Substitutions in a minibinder against a Bacillota protein

The target is the large polyvalent protein associated domain-containing protein from Bacillota.

Target sequence: MLKMLIRMDEKKITEEKTYKLESVYRTLDNLFAKYGLVRMEDASGARVYRDSGNENDFAYFGIITNGLKRQTWFMDNALEWVFYESDDFLDDPNDFDEEDFLKHYREKMAMRA

Starting binder sequence: SLKEFLKKAGLSKEDGLSFYKILTNSGSAFKEYMKKQAEKTGDDSKEARRERSRKVLRFFLDNDAEELFELLKKQ

The two are predicted to dock like this:
Amino acid sequence: MLKMLIRMDEKKITEEKTYKLESVYRTLDNLFAKYGLVRMEDASGARVYRDSGNENDFAYFGIITNGLKRQTWFMDNALEWVFYESDDFLDDPNDFDEEDFLKHYREKMAMRA
Amino acid sequence: SLKEFLKKAGLSKEDGLSFYKILTNSGSAFKEYMKKQAEKTGDDSKEARRERSRKVLRFFLDNDAEELFELLKKQ
């Protein structure tokens, strides 16, 4: 199973009023839906998009990742962006390998040469 | 240089071009890439497709796809 978790800084977005919070999340929902990636309900309230069981879904998450990392509305206002990968036979929260994509890209920006 | 980028990314020029096309025309370009890989390796199993797909994710995560685009334009 693959999952991508995204949480936007809702307080910042709402206070700054540069973007409408509903429009930000609708944009995300539409982007993942374009590739057949299913939105899940999450107890934390974060947006979670899971794979559709398609072997190509890794690549679809990759294409989306490449697009989002370039968008200032996303990179300036995201609080969490985590990718989860688990064994196909187990859907156990403790069996996920996780990678913090937001930390990844912020570290790359900090290492500018 | 394009050669240096491809070496660091572990990609042939053909694969680099495929990944760029996936970025700009994802549906058909991705299917074409997967078909070529299956023909090249003789392996069209689900496991092989999953791993190829994972390499695309890894490429976009670890590399600057816009740098690849600019290098290809110079050709």

All structures and effects described here are predicted by a model rather than measured, and real binding may differ.

Trial 1. G10S+T24V changes a loop glycine and a helix 2 threonine of the binder, neither in steady contact with the target. Carrying both substitutions, the binder is predicted to bind about as well as the starting design, which remains the template, the best design so far. Neither new residue engages the target, which probably explains the lack of effect.

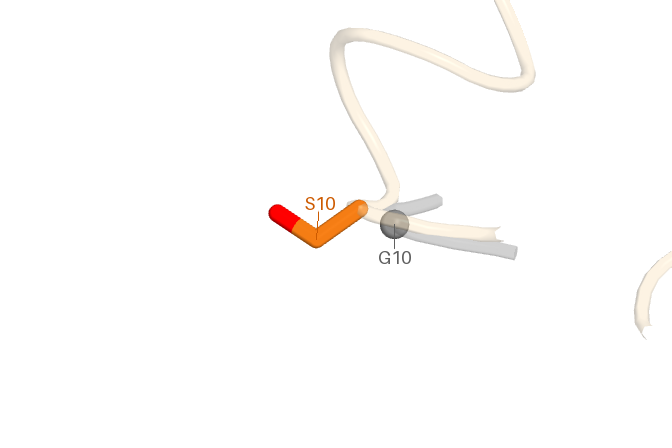
G10S, with the old side chain in gray and the new in orange; target residues, blue in the close-ups, are too distant to appear here. Here and below, any dashes link polar atoms that lie close in one sampled model; the text counts only contacts that most of the models share.

Trial 2. S53T+L61H alters binder helix 3, where S53 hydrogen-bonds to the backbone of target E55, N56, F58 and A59, and L61 rests against target F101, H104 and Y105. The modelled interaction loses strength against the template, and the pair is dropped. The variant cannot be placed reliably on the target. Threonine's extra methyl may crowd the backbone, or histidine may be a poor fit for the aromatic patch.

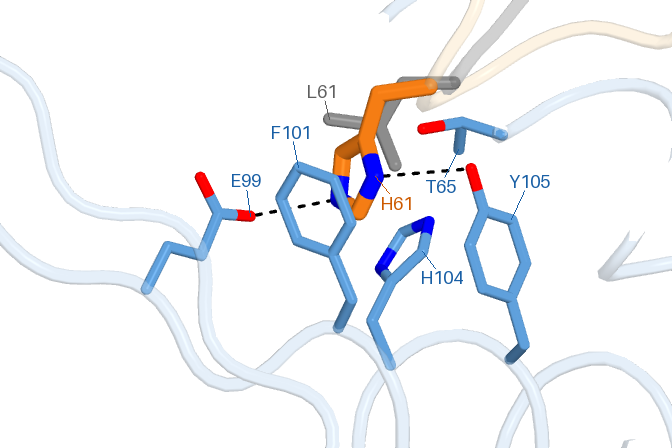
L61H with target T65, E99, F101, H104 and Y105.

Trial 3. L57F+L61Y makes two helix 3 leucines aromatic. Binder L57 touches target F58, G62, F83 and F101, while L61 covers the adjoining aromatic patch. The binding prediction is essentially no change, so the template stands. F57 trades target G62 for F61, and Y61 keeps the leucine's partners while adding target E99. Both sites seem to accommodate rings, without net benefit from the pair.

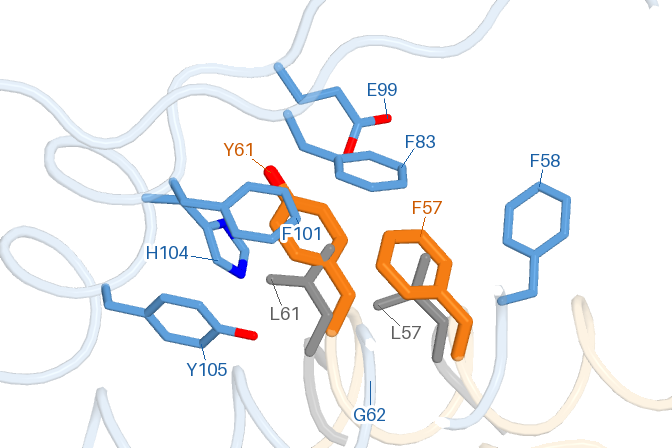
L57F+L61Y with target F58, G62, F83, E99, F101, H104 and Y105.

Trial 4. G10S+F30Y combines the loop substitution with one in helix 2, where binder F30 lies against target N56 and A59. Set against the template, the variant shows superior predicted binding and takes its place. Y30 preserves the packing and adds a hydrogen bond to target N56, while S10 makes no steady contact. The tyrosine hydroxyl is a plausible explanation, although F30Y is not tested alone.

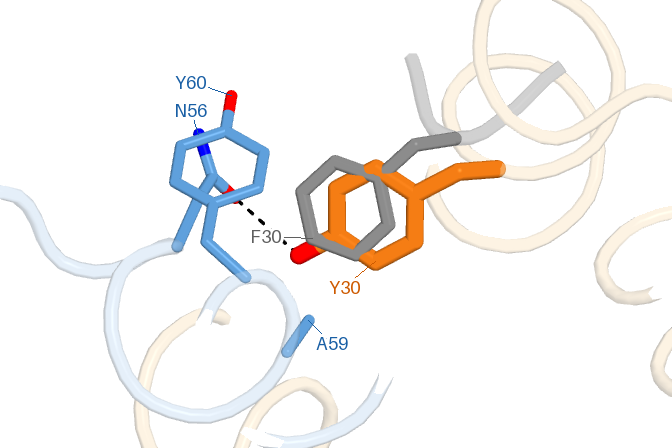
F30Y with target N56, A59 and Y60.

Trial 5. R54V replaces a helix 3 arginine that leans on target F58 and forms a salt bridge with target E85. The model estimates that binding diminishes, and R54 stays. Valine still touches F58 but cannot pair with the carboxylate, and binder L57 and L61 lose contact with target G62 and H104, respectively. Arginine's reach and charge probably help seat the helix.

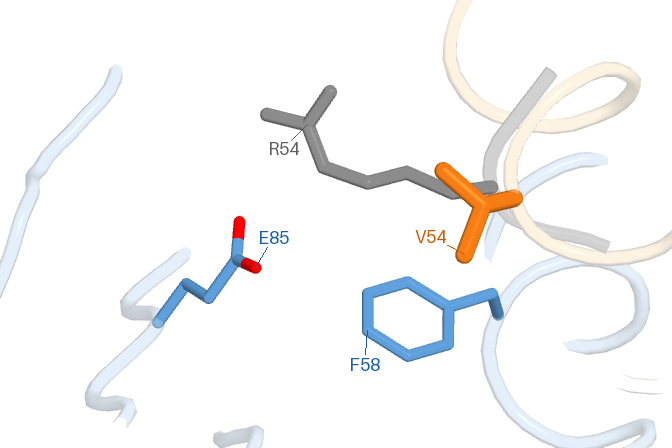
R54V with target F58 and E85.

Trial 6. F5I+L57I changes binder F5, in helix 1 and without steady target contact, and L57, which now sits against target F58, G62 and F83. The predicted effect on binding is strongly unfavorable, and the template is kept. No dependable bound arrangement emerges. Isoleucine's branch near the backbone may fit poorly at 57, or losing F5 may disturb the binder's own fold.

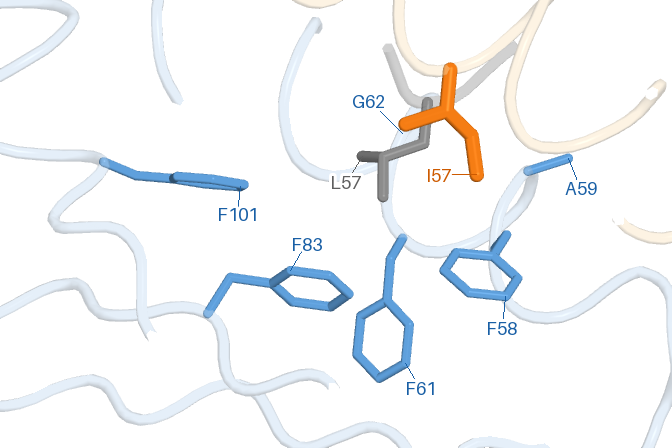
L57I with target F58, A59, F61, G62, F83 and F101.

Trial 7. D64W replaces a binder loop aspartate that forms a salt bridge with target R112. Carrying D64W, the binder is expected to bind far worse than the template, which is retained. Its position on the target is uncertain, so new contacts cannot be assigned. The lost negative charge, or the bulk of an indole in this loop, could be responsible.

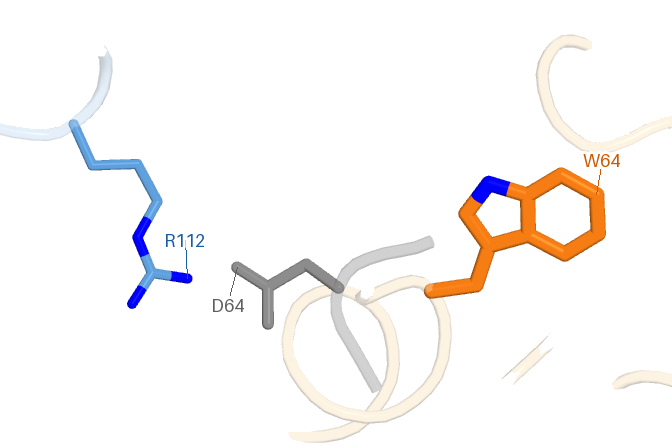
D64W with target R112.

Trial 8. R54M+F60N changes two helix 3 residues: R54, the partner of target F58 and E85, and F60, whose ring covers target G62, I63 and N66. The computed interaction is weaker than the template's, and neither substitution is kept. The model finds no reliable binding geometry. Methionine lacks the charge and asparagine the broad nonpolar face, and either loss may matter.

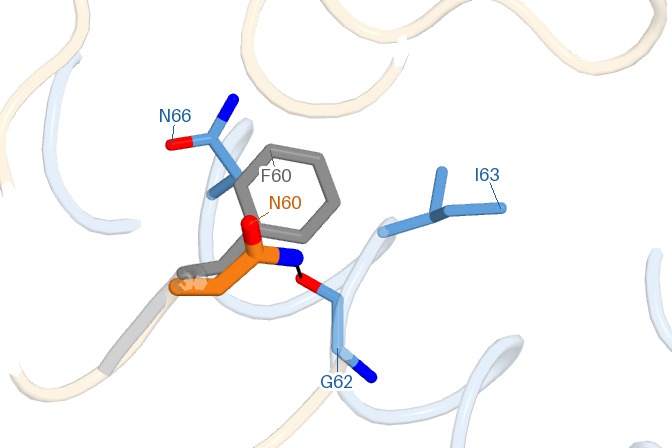
F60N with target G62, I63 and N66.

Trial 9. L57T puts threonine in place of the helix 3 leucine nestled against target F58, G62 and F83. The binding prediction is a large loss, so leucine stays. The variant has no well-defined placement. Threonine is shorter, more polar and branched at the β-carbon, so it probably fills this hydrophobic pocket poorly.

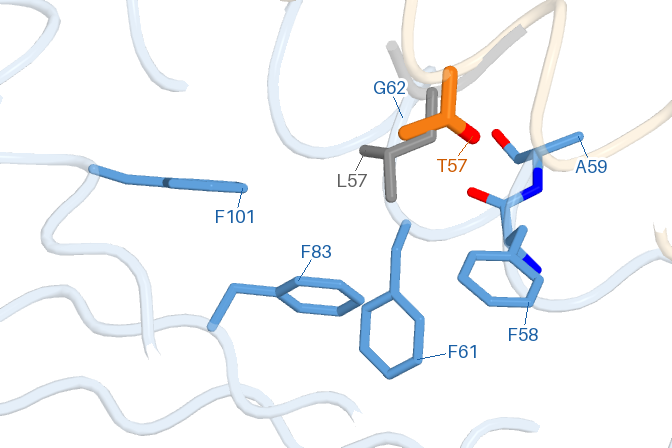
L57T with target F58, A59, F61, G62, F83 and F101.

Trial 10. R49Q+L57N changes the same pocket leucine along with binder R49, which forms a salt bridge from helix 3 to target E55. Compared with the template, the variant is far inferior in predicted binding and is discarded. Its contacts cannot be established. A polar amide in the pocket would be costly, consistent with L57T, but removing the charge at 49 may also contribute.

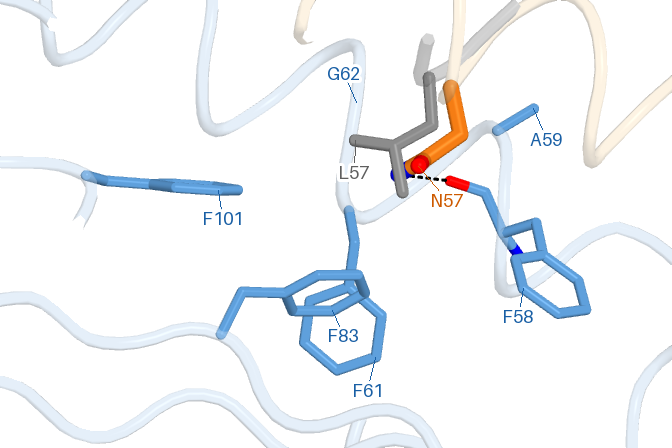
L57N with target F58, A59, F61, G62, F83 and F101.

Trial 11. R50Y+S53A acts on helix 3, where binder R50 lies along target E55 and F58, and S53 hydrogen-bonds to the nearby target backbone. The model estimates about the same binding, leaving the template unchanged. Y50 keeps the arginine's packing partners, while A53 gives up the hydrogen bonds and touches target F58. Small size may matter more than the hydroxyl at 53, unless tyrosine is offsetting a loss.

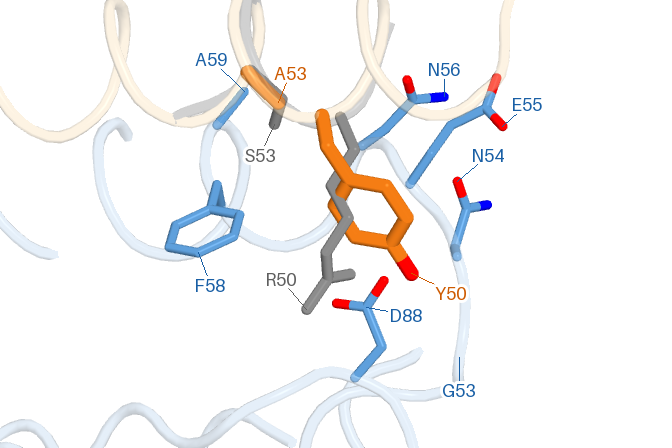
R50Y+S53A with target residues including E55, N56, F58, A59 and D88.

Trial 12. R54L exchanges the helix 3 arginine beside target F58 and E85 for leucine. The expected effect is unfavorable for binding, and arginine is retained. The modelled complex is too uncertain to show new contacts. Valine, methionine and leucine all appear here in poorer variants, suggesting that nonpolar packing cannot replace the salt bridge.

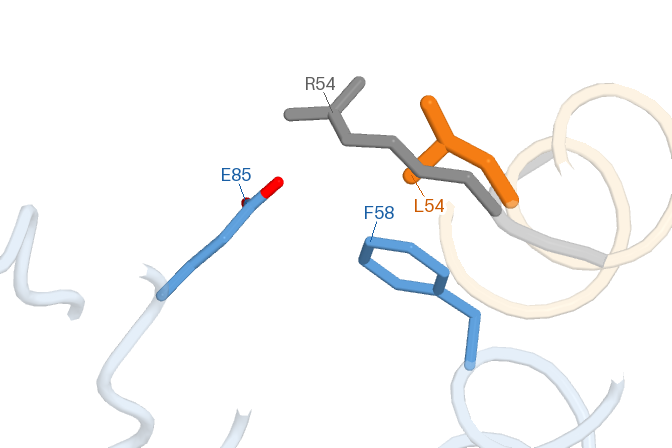
R54L with target F58 and E85.

Trial 13. L61R introduces a charge in helix 3 where leucine meets target F101, H104 and Y105. Carrying L61R, the binder is predicted to bind far better and becomes the template. R61 retains contact with target F101 and forms a salt bridge with target E99, which binder R58 relinquishes. The binder also shifts, bringing its L11 onto target W73 and its F19 onto target L31 and G67. The gain may owe as much to this added packing as to the new ion pair.

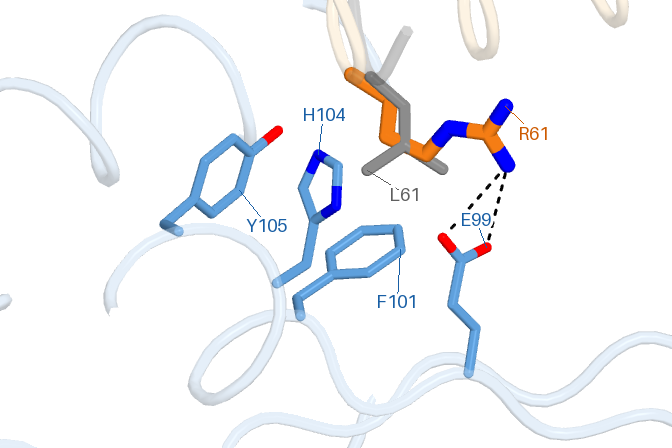
L61R with target E99, F101, H104 and Y105.

Trial 14. R61L+D64N neutralizes binder R61, paired with target E99, and loop residue D64, now paired with target K69 and R112. The modelled interaction loses a great deal of strength, so the template holds. L61 returns to the aromatic patch, N64 only grazes target R112, and the binder moves, losing the packing that its L11 and F19 had gained. Undoing the previous gain is a likely factor, though the cost of D64N cannot be separated.

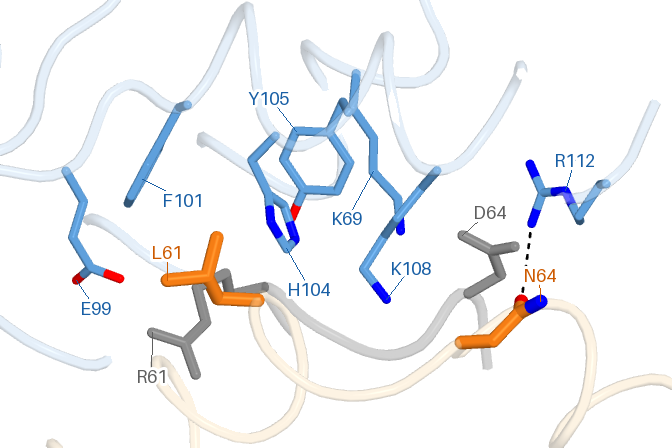
R61L+D64N with target K69, E99, F101, H104, Y105, K108 and R112.

Trial 15. Y30H shrinks the helix 2 ring that hydrogen-bonds to target N56 and also contacts target A59, Y60 and I63. The binding prediction is a large loss, and tyrosine stays. Histidine keeps a hydrogen bond to N56 but misses Y60 and I63, while a shift pulls binder L11 and F19 off their partners. The hydrogen bond alone thus seems insufficient without tyrosine's reach and surface.

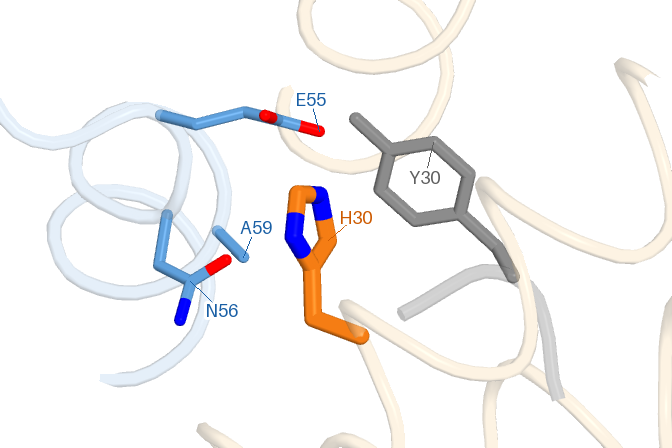
Y30H with target E55, N56 and A59.

Trial 16. L57I, this time alone, alters the helix 3 leucine lying against target F58, G62 and F83. Set against the template, the variant has far inferior computed binding and is dropped. Isoleucine trades target G62 for F101, and the binder shifts, its L11 leaving target W73 and its F19 leaving target L31 and G67. Since the two side chains are hydrophobic isomers, shape is the likely cause.

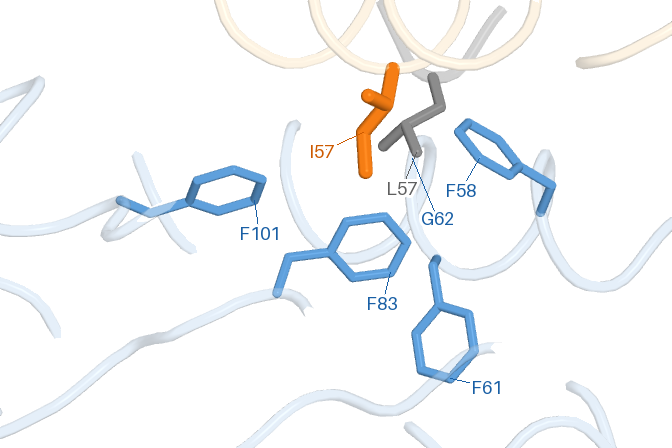
L57I with target F58, F61, G62, F83 and F101.

Trial 17. G27E adds a side chain in helix 2, where glycine only brushes target I63. The model estimates that binding is boosted, and the variant becomes the template. E27 forms a salt bridge with target K34, hydrogen-bonds to target Y35, and rests against Y35 and I63. Glutamate appears to fill unused space with its methylenes while delivering its carboxylate to complementary partners.

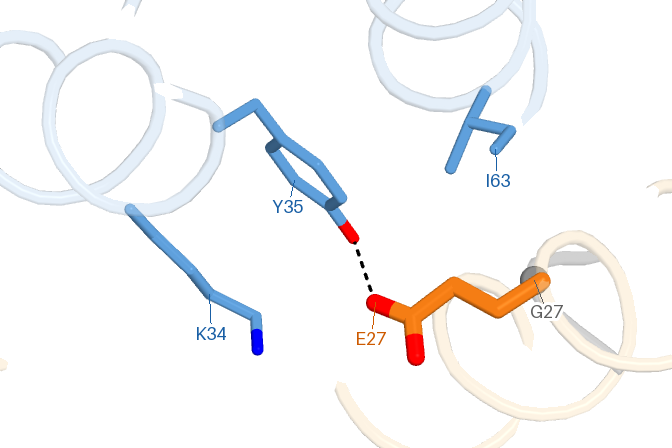
G27E with target K34, Y35 and I63.

Trial 18. S18N+R61L changes binder S18 in helix 2, scarcely in contact with target Q71, and R61 in helix 3, which pairs with target E99 and touches H104. The predicted effect is favorable for binding, and both substitutions enter the template. N18 hydrogen-bonds to Q71, L61 covers target F101, H104 and Y105, and binder R58 resumes the bridge to E99. Unlike in trial 14, binder L11 and F19 stay engaged. Perhaps binder N18, E27 and D64 sustain that arrangement without R61, but neither substitution can be credited alone.

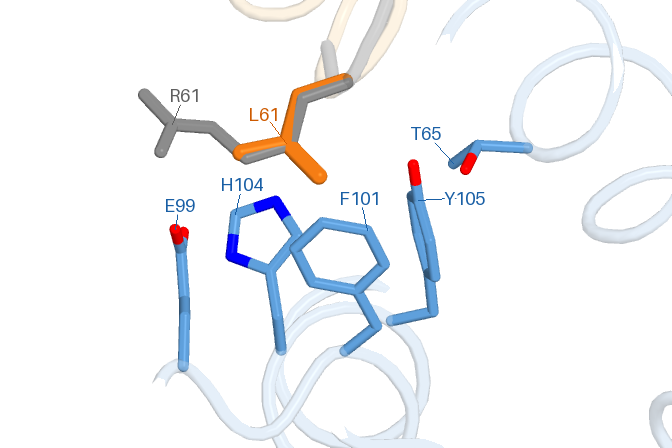
R61L with target T65, E99, F101, H104 and Y105.

Trial 19. L23T+S53V replaces binder L23, which contacts target L31 and I63 from helix 2, and S53, which hydrogen-bonds to the target backbone from helix 3. Carrying both, the binder is expected to bind far worse, and the template stands. No trustworthy complex emerges. Valine may crowd the backbone, as suspected for threonine in trial 2, or T23 may weaken the hydrophobic packing.

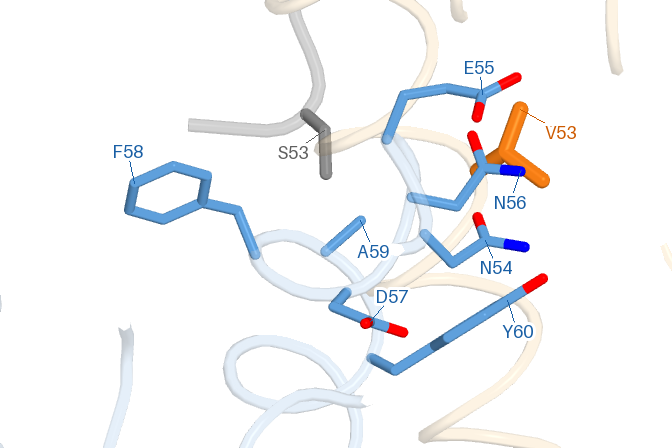
S53V with target N54, E55, N56, D57, F58, A59 and Y60.

The best design overall comes from trial 18. It carries G10S+S18N+G27E+F30Y and is predicted to bind far better than the starting design, with a confidently modelled interface.

Final binder sequence: SLKEFLKKASLSKEDGLNFYKILTNSESAYKEYMKKQAEKTGDDSKEARRERSRKVLRFFLDNDAEELFELLKKQ

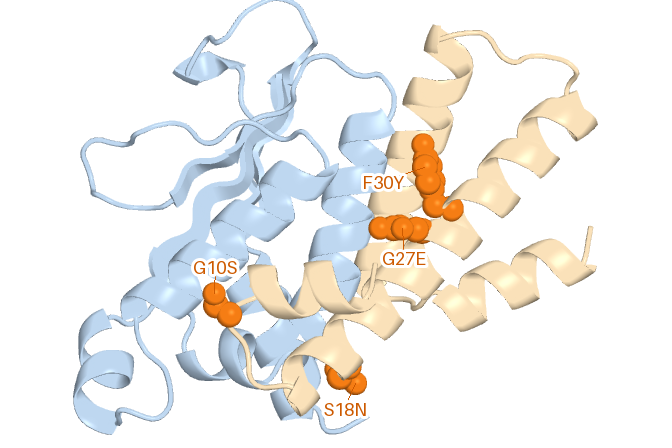
The final complex, with the target in pale blue, the binder in pale orange and the side chains of G10S+S18N+G27E+F30Y as orange spheres.

On binder helix 3, the predictions favor leucine at 57, in the pocket formed by target F58, G62 and F83, and arginine at 54, opposite target E85. Evidence from paired substitutions also suggests tolerance of phenylalanine at 57, a preference for serine or alanine at 53, and keeping phenylalanine at 60. Position 61 depends on context: arginine can pair with target E99, or leucine can cover the aromatic patch while binder R58 supplies the charge.

On helix 2, the predictions favor tyrosine at 30, glutamate at 27 facing target K34 and Y35, and, less certainly, asparagine at 18 and leucine at 23. The best modelled binders also hold their L11 and F19 against the target surface around L31 and W73, and keep aspartate at 64 near the target's basic residues. The changes to avoid are β-branched or polar residues at 57, nonpolar ones at 54, histidine at 30, tryptophan at 64 and, probably, β-branching at 53.